The starting design is a 71-residue minibinder that lies against a strand and a helical face of its target, a predicted GNAT-family N-acyltransferase from Pedobacter antarcticus.

Target: MEILQVNKARTKEELETVFAIRNQIFAGEQGSPAAMESSDDNDAVHYIALMDNNPCGACRWRKTEDGYKLEQFAVLPEFRNKRVGQALLAAALADIPQNSELIYLNAQADAVGLYARFGFAIEGDLFEEDGIQQYRMVKV

Starting binder: DILTEIKERARSFTLLYDKDLKLFFFIFRDENNKVIFALLVDDKEFAKKLFKEFEEYFKKEGLPFKVKKLV

Predicted complex (target, then binder):
Amino acid sequence: MEILQVNKARTKEELETVFAIRNQIFAGEQGSPAAMESSDDNDAVHYIALMDNNPCGACRWRKTEDGYKLEQFAVLPEFRNKRVGQALLAAALADIPQNSELIYLNAQADAVGLYARFGFAIEGDLFEEDGIQQYRMVKV
Amino acid sequence: DILTEIKERARSFTLLYDKDLKLFFFIFRDENNKVIFALLVDDKEFAKKLFKEFEEYFKKEGLPFKVKKLV
Repeated sequence: MEILQVNKARTKEELETVFAIRNQIFAGEQGSPAAMESSDDNDAVHYIALMDNNPCGACRWRKTEDGYKLEQFAVLPEFRNKRVGQALLAAALADIPQNSELIYLNAQADAVGLYARFGFAIEGDLFEEDGIQQYRMVKV
Repeated sequence: DILTEIKERARSFTLLYDKDLKLFFFIFRDENNKVIFALLVDDKEFAKKLFKEFEEYFKKEGLPFKVKKLV
């Protein structure tokens, strides 16, 4: 039996681990500069996933003018297909304020099924950002 | 130690579940109703066992908990 834990990342060390995971996935695997630290990270709530105490994934959400945006989901390759993305999403959704504000994200096509299971639906057409094709998805 | 953190920091929990996907997610919150951490359990029988243990502890301490479907 494996224990998958998701914590809110709060300490400098926890955040550095979050950024390292993001950088490995987005910069290293996908060649995207979007993984780099920015001022948006200061406005975001970050989560770190641990499989038997080994860091394995990360995500964040932040308040935007459109509502609450979930983003920067990254799972280390050796921990894929172990429901890390689902655990991160569940923890983040549980923490986002429960009000009338929109909850949304941009999903790569192969991740749409993951978000759909949590009540997200595609809104609009496929678009491209930073060389990556995505769908905007909103929680209904 | 997870159990120690639960006893020291947690003031409520929610079991968020989807039986078809075998997702059993224990979400623990502090006194400000903010998530401390969450545990994903992917085995129904183990989830039932954990729920009974957490339920017993939270009832003994007079602390709230709830069970909710994922979607």

Every structure and outcome here is computed; nothing has been measured.

The binder's third strand pairs with a target strand, its Ala38 and Leu40 forming backbone hydrogen bonds to the target's Val6 and Leu4. Its second strand sets Leu23, Phe25 and Ile27 along the target's Arg83, Ala87, Ala90 and Ala94. Each round alters the incumbent, the best design so far, and every change is to the binder.

Round one combines Arg9Gln, Phe25Leu and Phe37Leu, which probably leave the binder holding the target far less tightly. Arg9 starts near the target's Arg10, Phe25 against its Ala87 and Ala90, and Phe37 against its Gln5 and Asn7. The variant has no reliable modelled placement. Smaller side chains may cover these surfaces poorly, but no single change can be blamed.

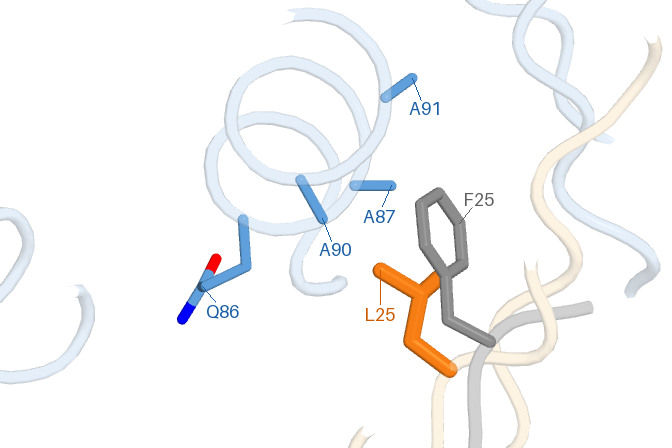
Phe25Leu near Gln86, Ala87, Ala90 and Ala91, with the old side chain gray, the new one orange and target residues blue. Throughout, dashed lines are the polar contacts of just the one model drawn; a bond that most other predictions lack is treated as absent in the text.

The Ile2Leu, Phe46Pro and Leu70Tyr form is predicted to grip about as tightly as the incumbent. Position 2, in the first helix, loosens its contact with the target's Gln5. Proline in the second helix still meets the target's Met1, and tyrosine in the terminal loop still meets its Phe118. These positions seem tolerant, unless the effects cancel, and the starting design stays.

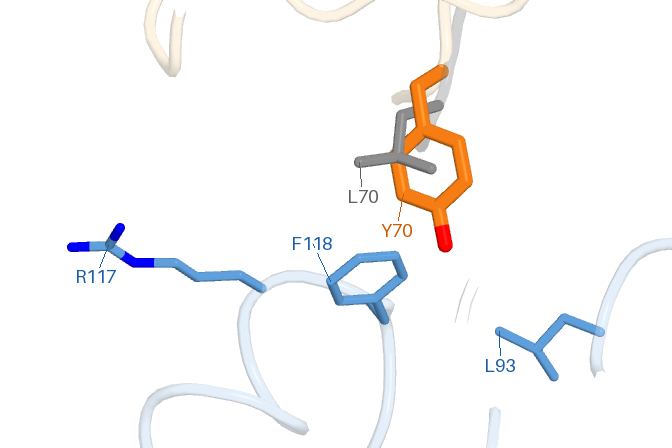
Leu70Tyr beside the target's Leu93, Arg117 and Phe118.

The Arg9Glu variant is predicted to bind worse and is dropped. Reversing this charge in the first helix might seem to turn repulsion from the target's Arg10 into attraction, yet the complex can no longer be modelled with confidence. The contacts do not explain the loss.

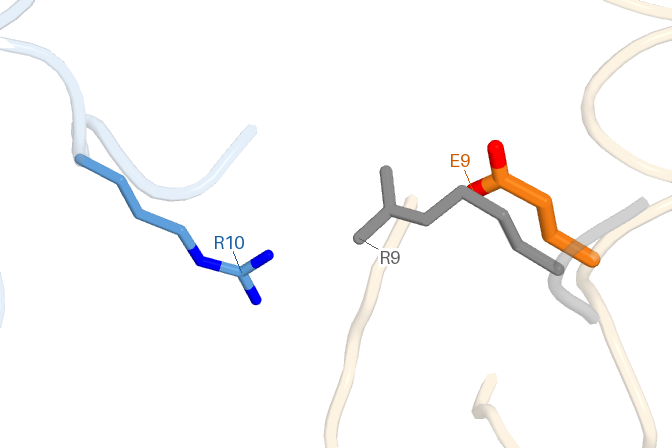
Arg9Glu with the target's Arg10.

For Phe25Arg, the computed verdict is a large loss. The phenyl ring covers the target's Ala87 and Ala90, whereas with arginine no dependable arrangement emerges. Alanine methyl groups offer a charge no partner, so this patch likely needs a nonpolar cover.

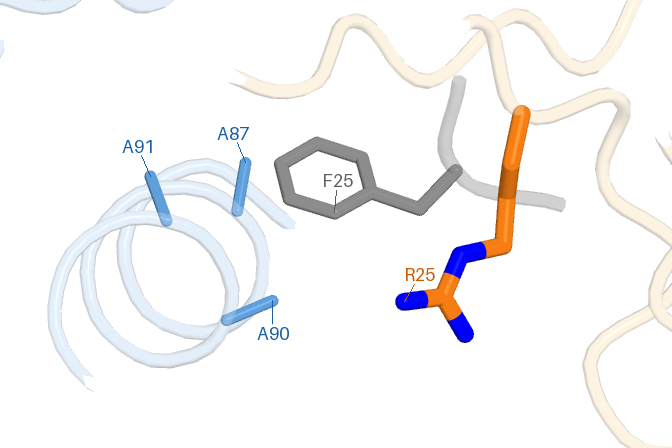
Phe25Arg facing the target's Ala87, Ala90 and Ala91.

Ile36Leu probably tightens binding, and the variant becomes the incumbent. On the third strand, isoleucine only grazes the target's Asn7 and Lys8; leucine does likewise and also brushes Val6. Nearby, the binder's Ala38 now rests on the target's Ala91, so the benefit may come indirectly from a better-seated strand.

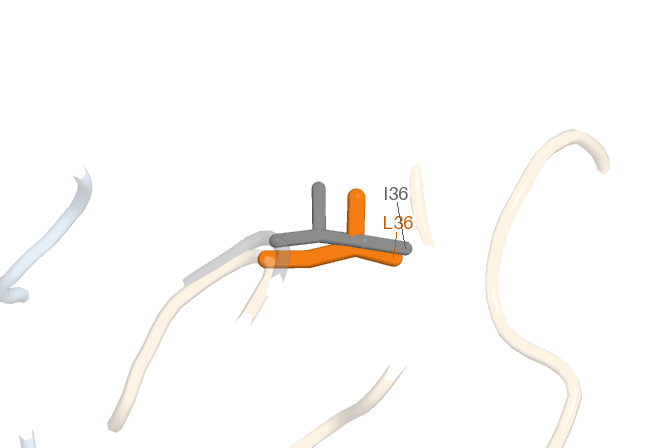
Ile36Leu, with no target residue close enough to be drawn.

The Leu23Lys form is expected to grip far less tightly. Leucine lies against the target's Arg83, and with lysine the binder's position becomes uncertain. An arginine has a hydrocarbon stem that can support nonpolar packing, and lysine plausibly spoils this while bringing like charges together.

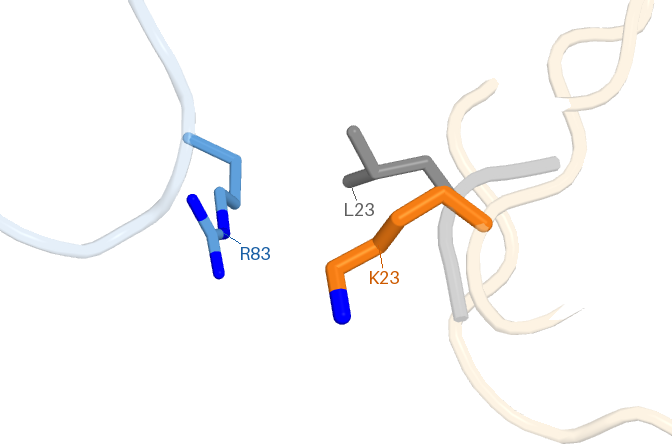
Leu23Lys next to the target's Arg83.

The Val35Asn variant is dropped, with far worse predicted binding. This loop valine nestles against the target's Ala94 and Asp95, and its backbone hydrogen-bonds to Asp95. Asparagine yields no trustworthy complex. It has the same backbone groups, so the nonpolar side chain is probably what is missed.

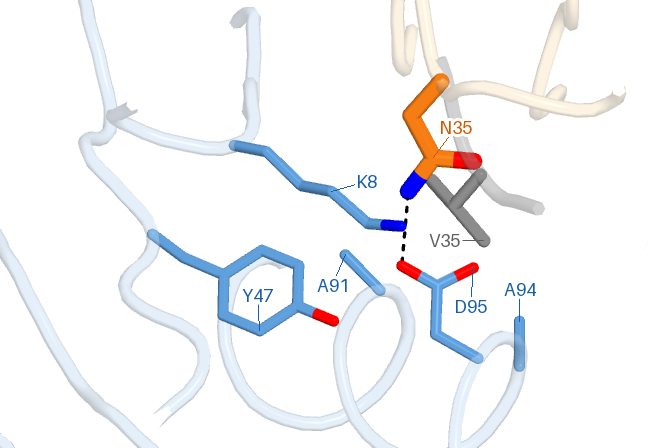
Val35Asn among the target's Lys8, Tyr47, Ala91, Ala94 and Asp95.

Ala38Val earns a computed verdict of a large gain and is carried forward. Both residues form backbone hydrogen bonds with the target's Val6 and touch its Ala91. With the partners unchanged, valine's extra methyl groups presumably fill the space between the target's strand and helix more fully, and its branching also suits a strand.

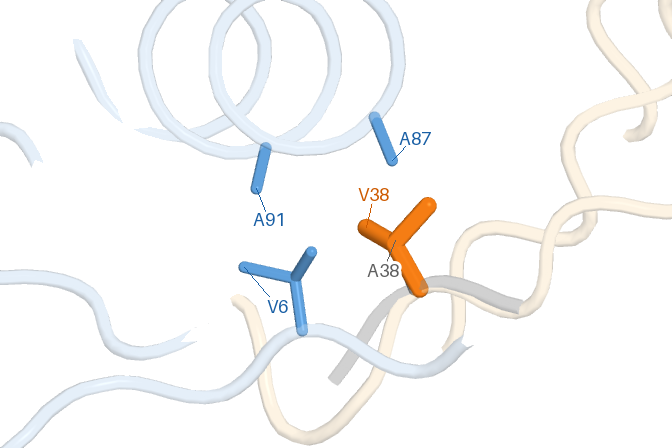
Ala38Val with the target's Val6, Ala87 and Ala91.

Together, Leu36Phe, Phe37Trp and Leu39Gln probably weaken binding greatly. Position 36 no longer reaches the target's Lys8, and the ring at 37 shifts from Asn7 to Gln5. Position 39 gives up packing on Gln5 for faint contact with Ile3 and Leu4. The binder's Leu40 also leaves the target's Ala87, suggesting that the strand as a whole sits less well.

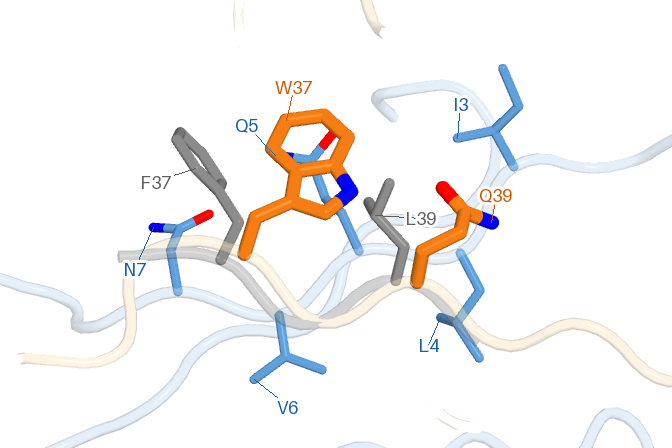
Phe37Trp and Leu39Gln along the target's strand from Ile3 to Asn7.

The Asp18Tyr, Lys22Asp and Val35Lys form is predicted to grip far more weakly, and it has no convincing placement. In the incumbent, Asp18 on the first strand skims the target's Arg117, the backbone of Lys22 bonds to its Arg83, and Val35 sits on its Ala94 and Asp95. The loss fits the earlier preference for valine over a polar residue at 35, though the other changes may share the blame.

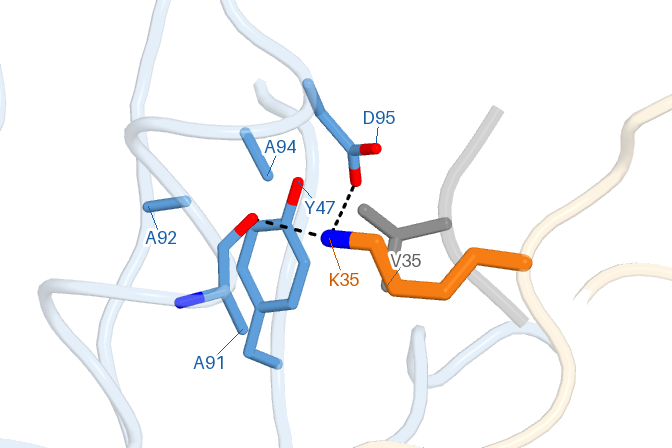
Val35Lys near the target's Tyr47, Ala91, Ala94 and Asp95.

The Leu23Gln, Leu36Ser and Val38Trp variant is also dropped, with far worse modelled binding and no settled position on the target. It alters the packing on the target's Arg83, the light contacts from Val6 to Lys8, and the fit against Ala91. Tryptophan may be too large where valine fits, but it is not tested alone.

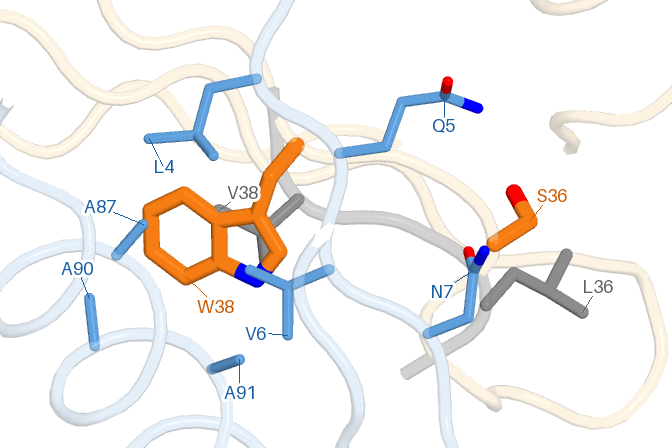
Val38Trp and Leu36Ser near the target's Leu4 to Asn7, Ala87, Ala90 and Ala91.

For Ile2Thr, the predicted verdict is a gain, making a new incumbent. Isoleucine has only slight contact with the target's Gln5, whereas threonine hydrogen-bonds to it, and the binder's Phe37 regains its packing on Gln5. A small hydroxyl side chain seems a better match for this amide than hydrocarbon alone.

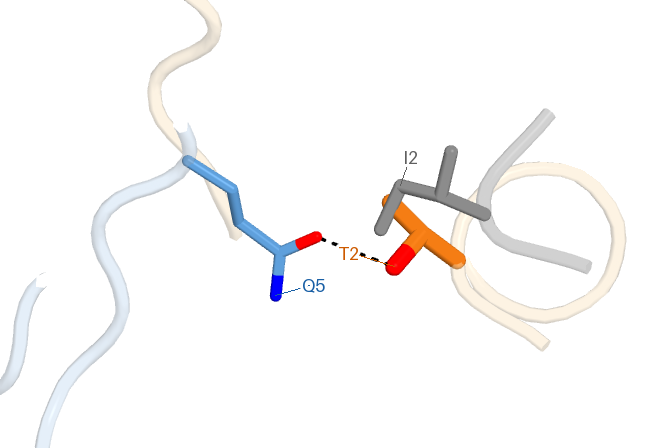
Ile2Thr beside the target's Gln5.

Thr2Tyr, Leu23Gln and Arg29Val probably leave the binder much less tightly bound. Tyrosine trades the hydrogen bond to the target's Gln5 for glancing contact with Ile3 and Gln5. Valine makes no lasting contact where Arg29, on the second strand, bonds to the backbone of the target's Ala94. Glutamine still lies against Arg83, but the binder's Leu21 and Lys22 lose their backbone bonds to it. Any of these losses could contribute.

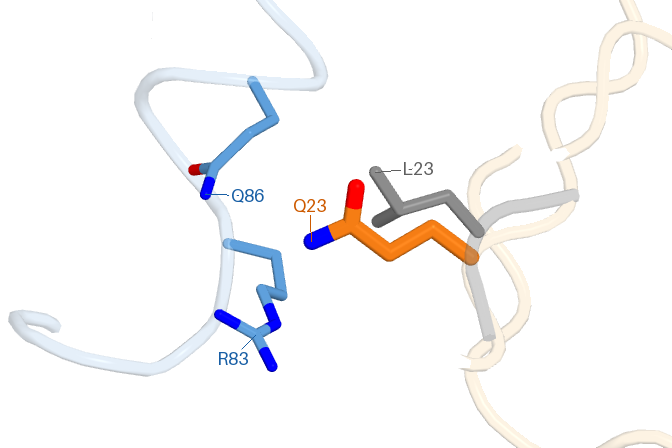
Leu23Gln with the target's Arg83 and Gln86.

The Ile27Leu, Phe37Gln and Phe46Tyr form is expected to grip far less tightly. Position 27 still meets the target's Ala94, but 37 keeps only Gln5, losing Asn7, and 46 keeps only Met1, losing Ile3. Thinner coverage of the target's strand is a plausible cause, although the changes cannot be separated.

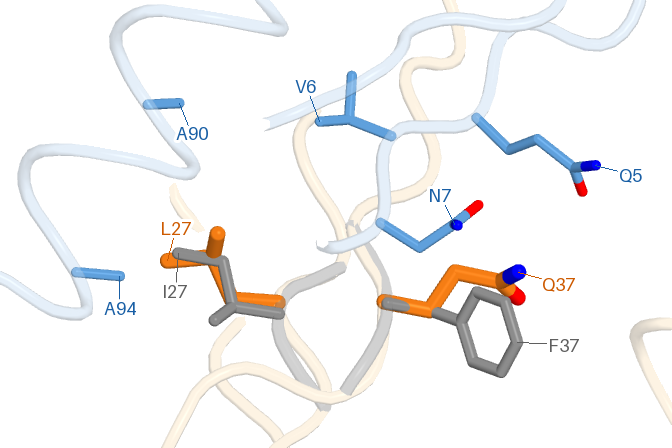
Phe37Gln and Ile27Leu near the target's Gln5, Val6, Asn7, Ala90 and Ala94.

The Leu23Tyr variant is dropped, as its predicted binding is far worse. Tyrosine keeps the packing on the target's Arg83 and even adds a hydrogen bond. However, the binder's Leu21 and Lys22 lose their backbone bonds to Arg83, and Leu21 leaves the target's Arg117. The larger ring may displace the neighbouring loop, a cost that one new bond need not repay.

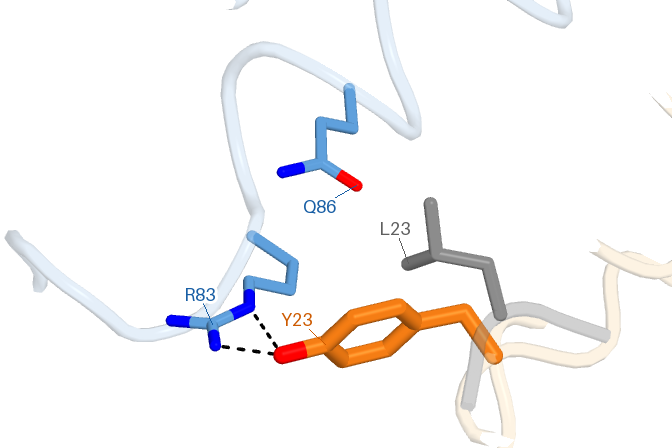
Leu23Tyr beside the target's Arg83 and Gln86.

For Tyr17Ile, Asp20Glu and Phe37Tyr, the computed verdict is a gain, and all three are carried forward. Position 17 makes no persistent target contact either way, and Tyr37 covers the target's Gln5 and Asn7 as phenylalanine does. In the loop, the longer Glu20 forms a salt bridge with the target's Arg117, which aspartate does not. That bridge is an appealing explanation, but it is not isolated. The binder's Phe25 leaves the target's Ala87, and the backbone bonds from Leu21 and Lys22 to Arg83 vanish here too, so their loss alone cannot account for the earlier setbacks.

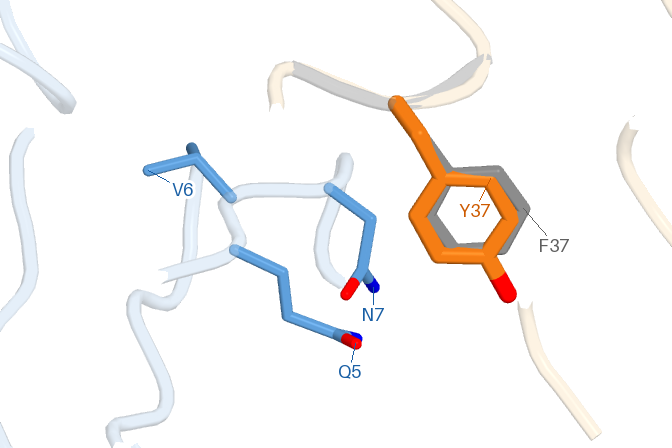
Phe37Tyr over the target's Gln5, Val6 and Asn7.

Asp43Ile probably leaves the binder holding far less tightly. Both side chains touch the target's Met1 from a loop, so the contacts offer no explanation. Aspartate may help shape the binder's own turn into its second helix.

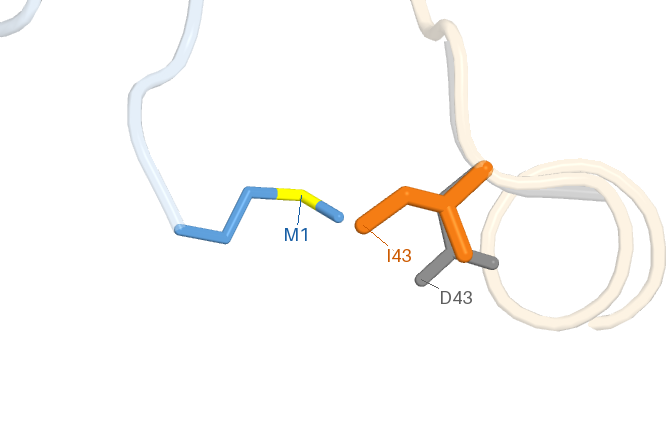
Asp43Ile next to the target's Met1.

The best design is the incumbent from round sixteen, carrying Ile2Thr, Tyr17Ile, Asp20Glu, Ile36Leu, Phe37Tyr and Ala38Val. It is predicted to bind far better than the start, and its interface is modelled with confidence.

Final binder: DTLTEIKERARSFTLLIDKELKLFFFIFRDENNKVLYVLLVDDKEFAKKLFKEFEEYFKKEGLPFKVKKLV

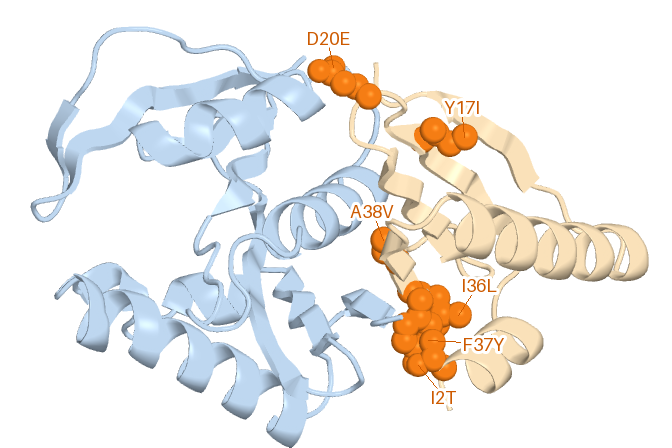
The final complex, with the target pale blue, the binder pale orange and the side chains that differ from the start as orange spheres.

The predictions favor a binder that pairs its backbone with the target's Leu4 and Val6 and covers the adjacent alanine-rich helix with well-fitted nonpolar side chains. The clearest preferences are valine at binder position 38 against Ala91, phenylalanine at 25 over Ala90, valine at 35 against Ala94 and Asp95, and leucine at 23 along Arg83. Leucine is preferred to isoleucine at 36, while Ile27, Leu39, Leu40 and a phenylalanine or tyrosine at 37 complete the packing, with less direct evidence.

Around this core, the predictions favor threonine at 2 for the target's Gln5. The best design also offers Asp18 and Glu20 to the target's Arg117 and keeps Arg29 bonded to the backbone of its Ala94. The changes to avoid are charged or polar replacements at 23, 25 and 35, tyrosine at 23, and possibly great bulk at 38. Arg9 and Asp43 are best kept, even though their contacts make them look easy to improve.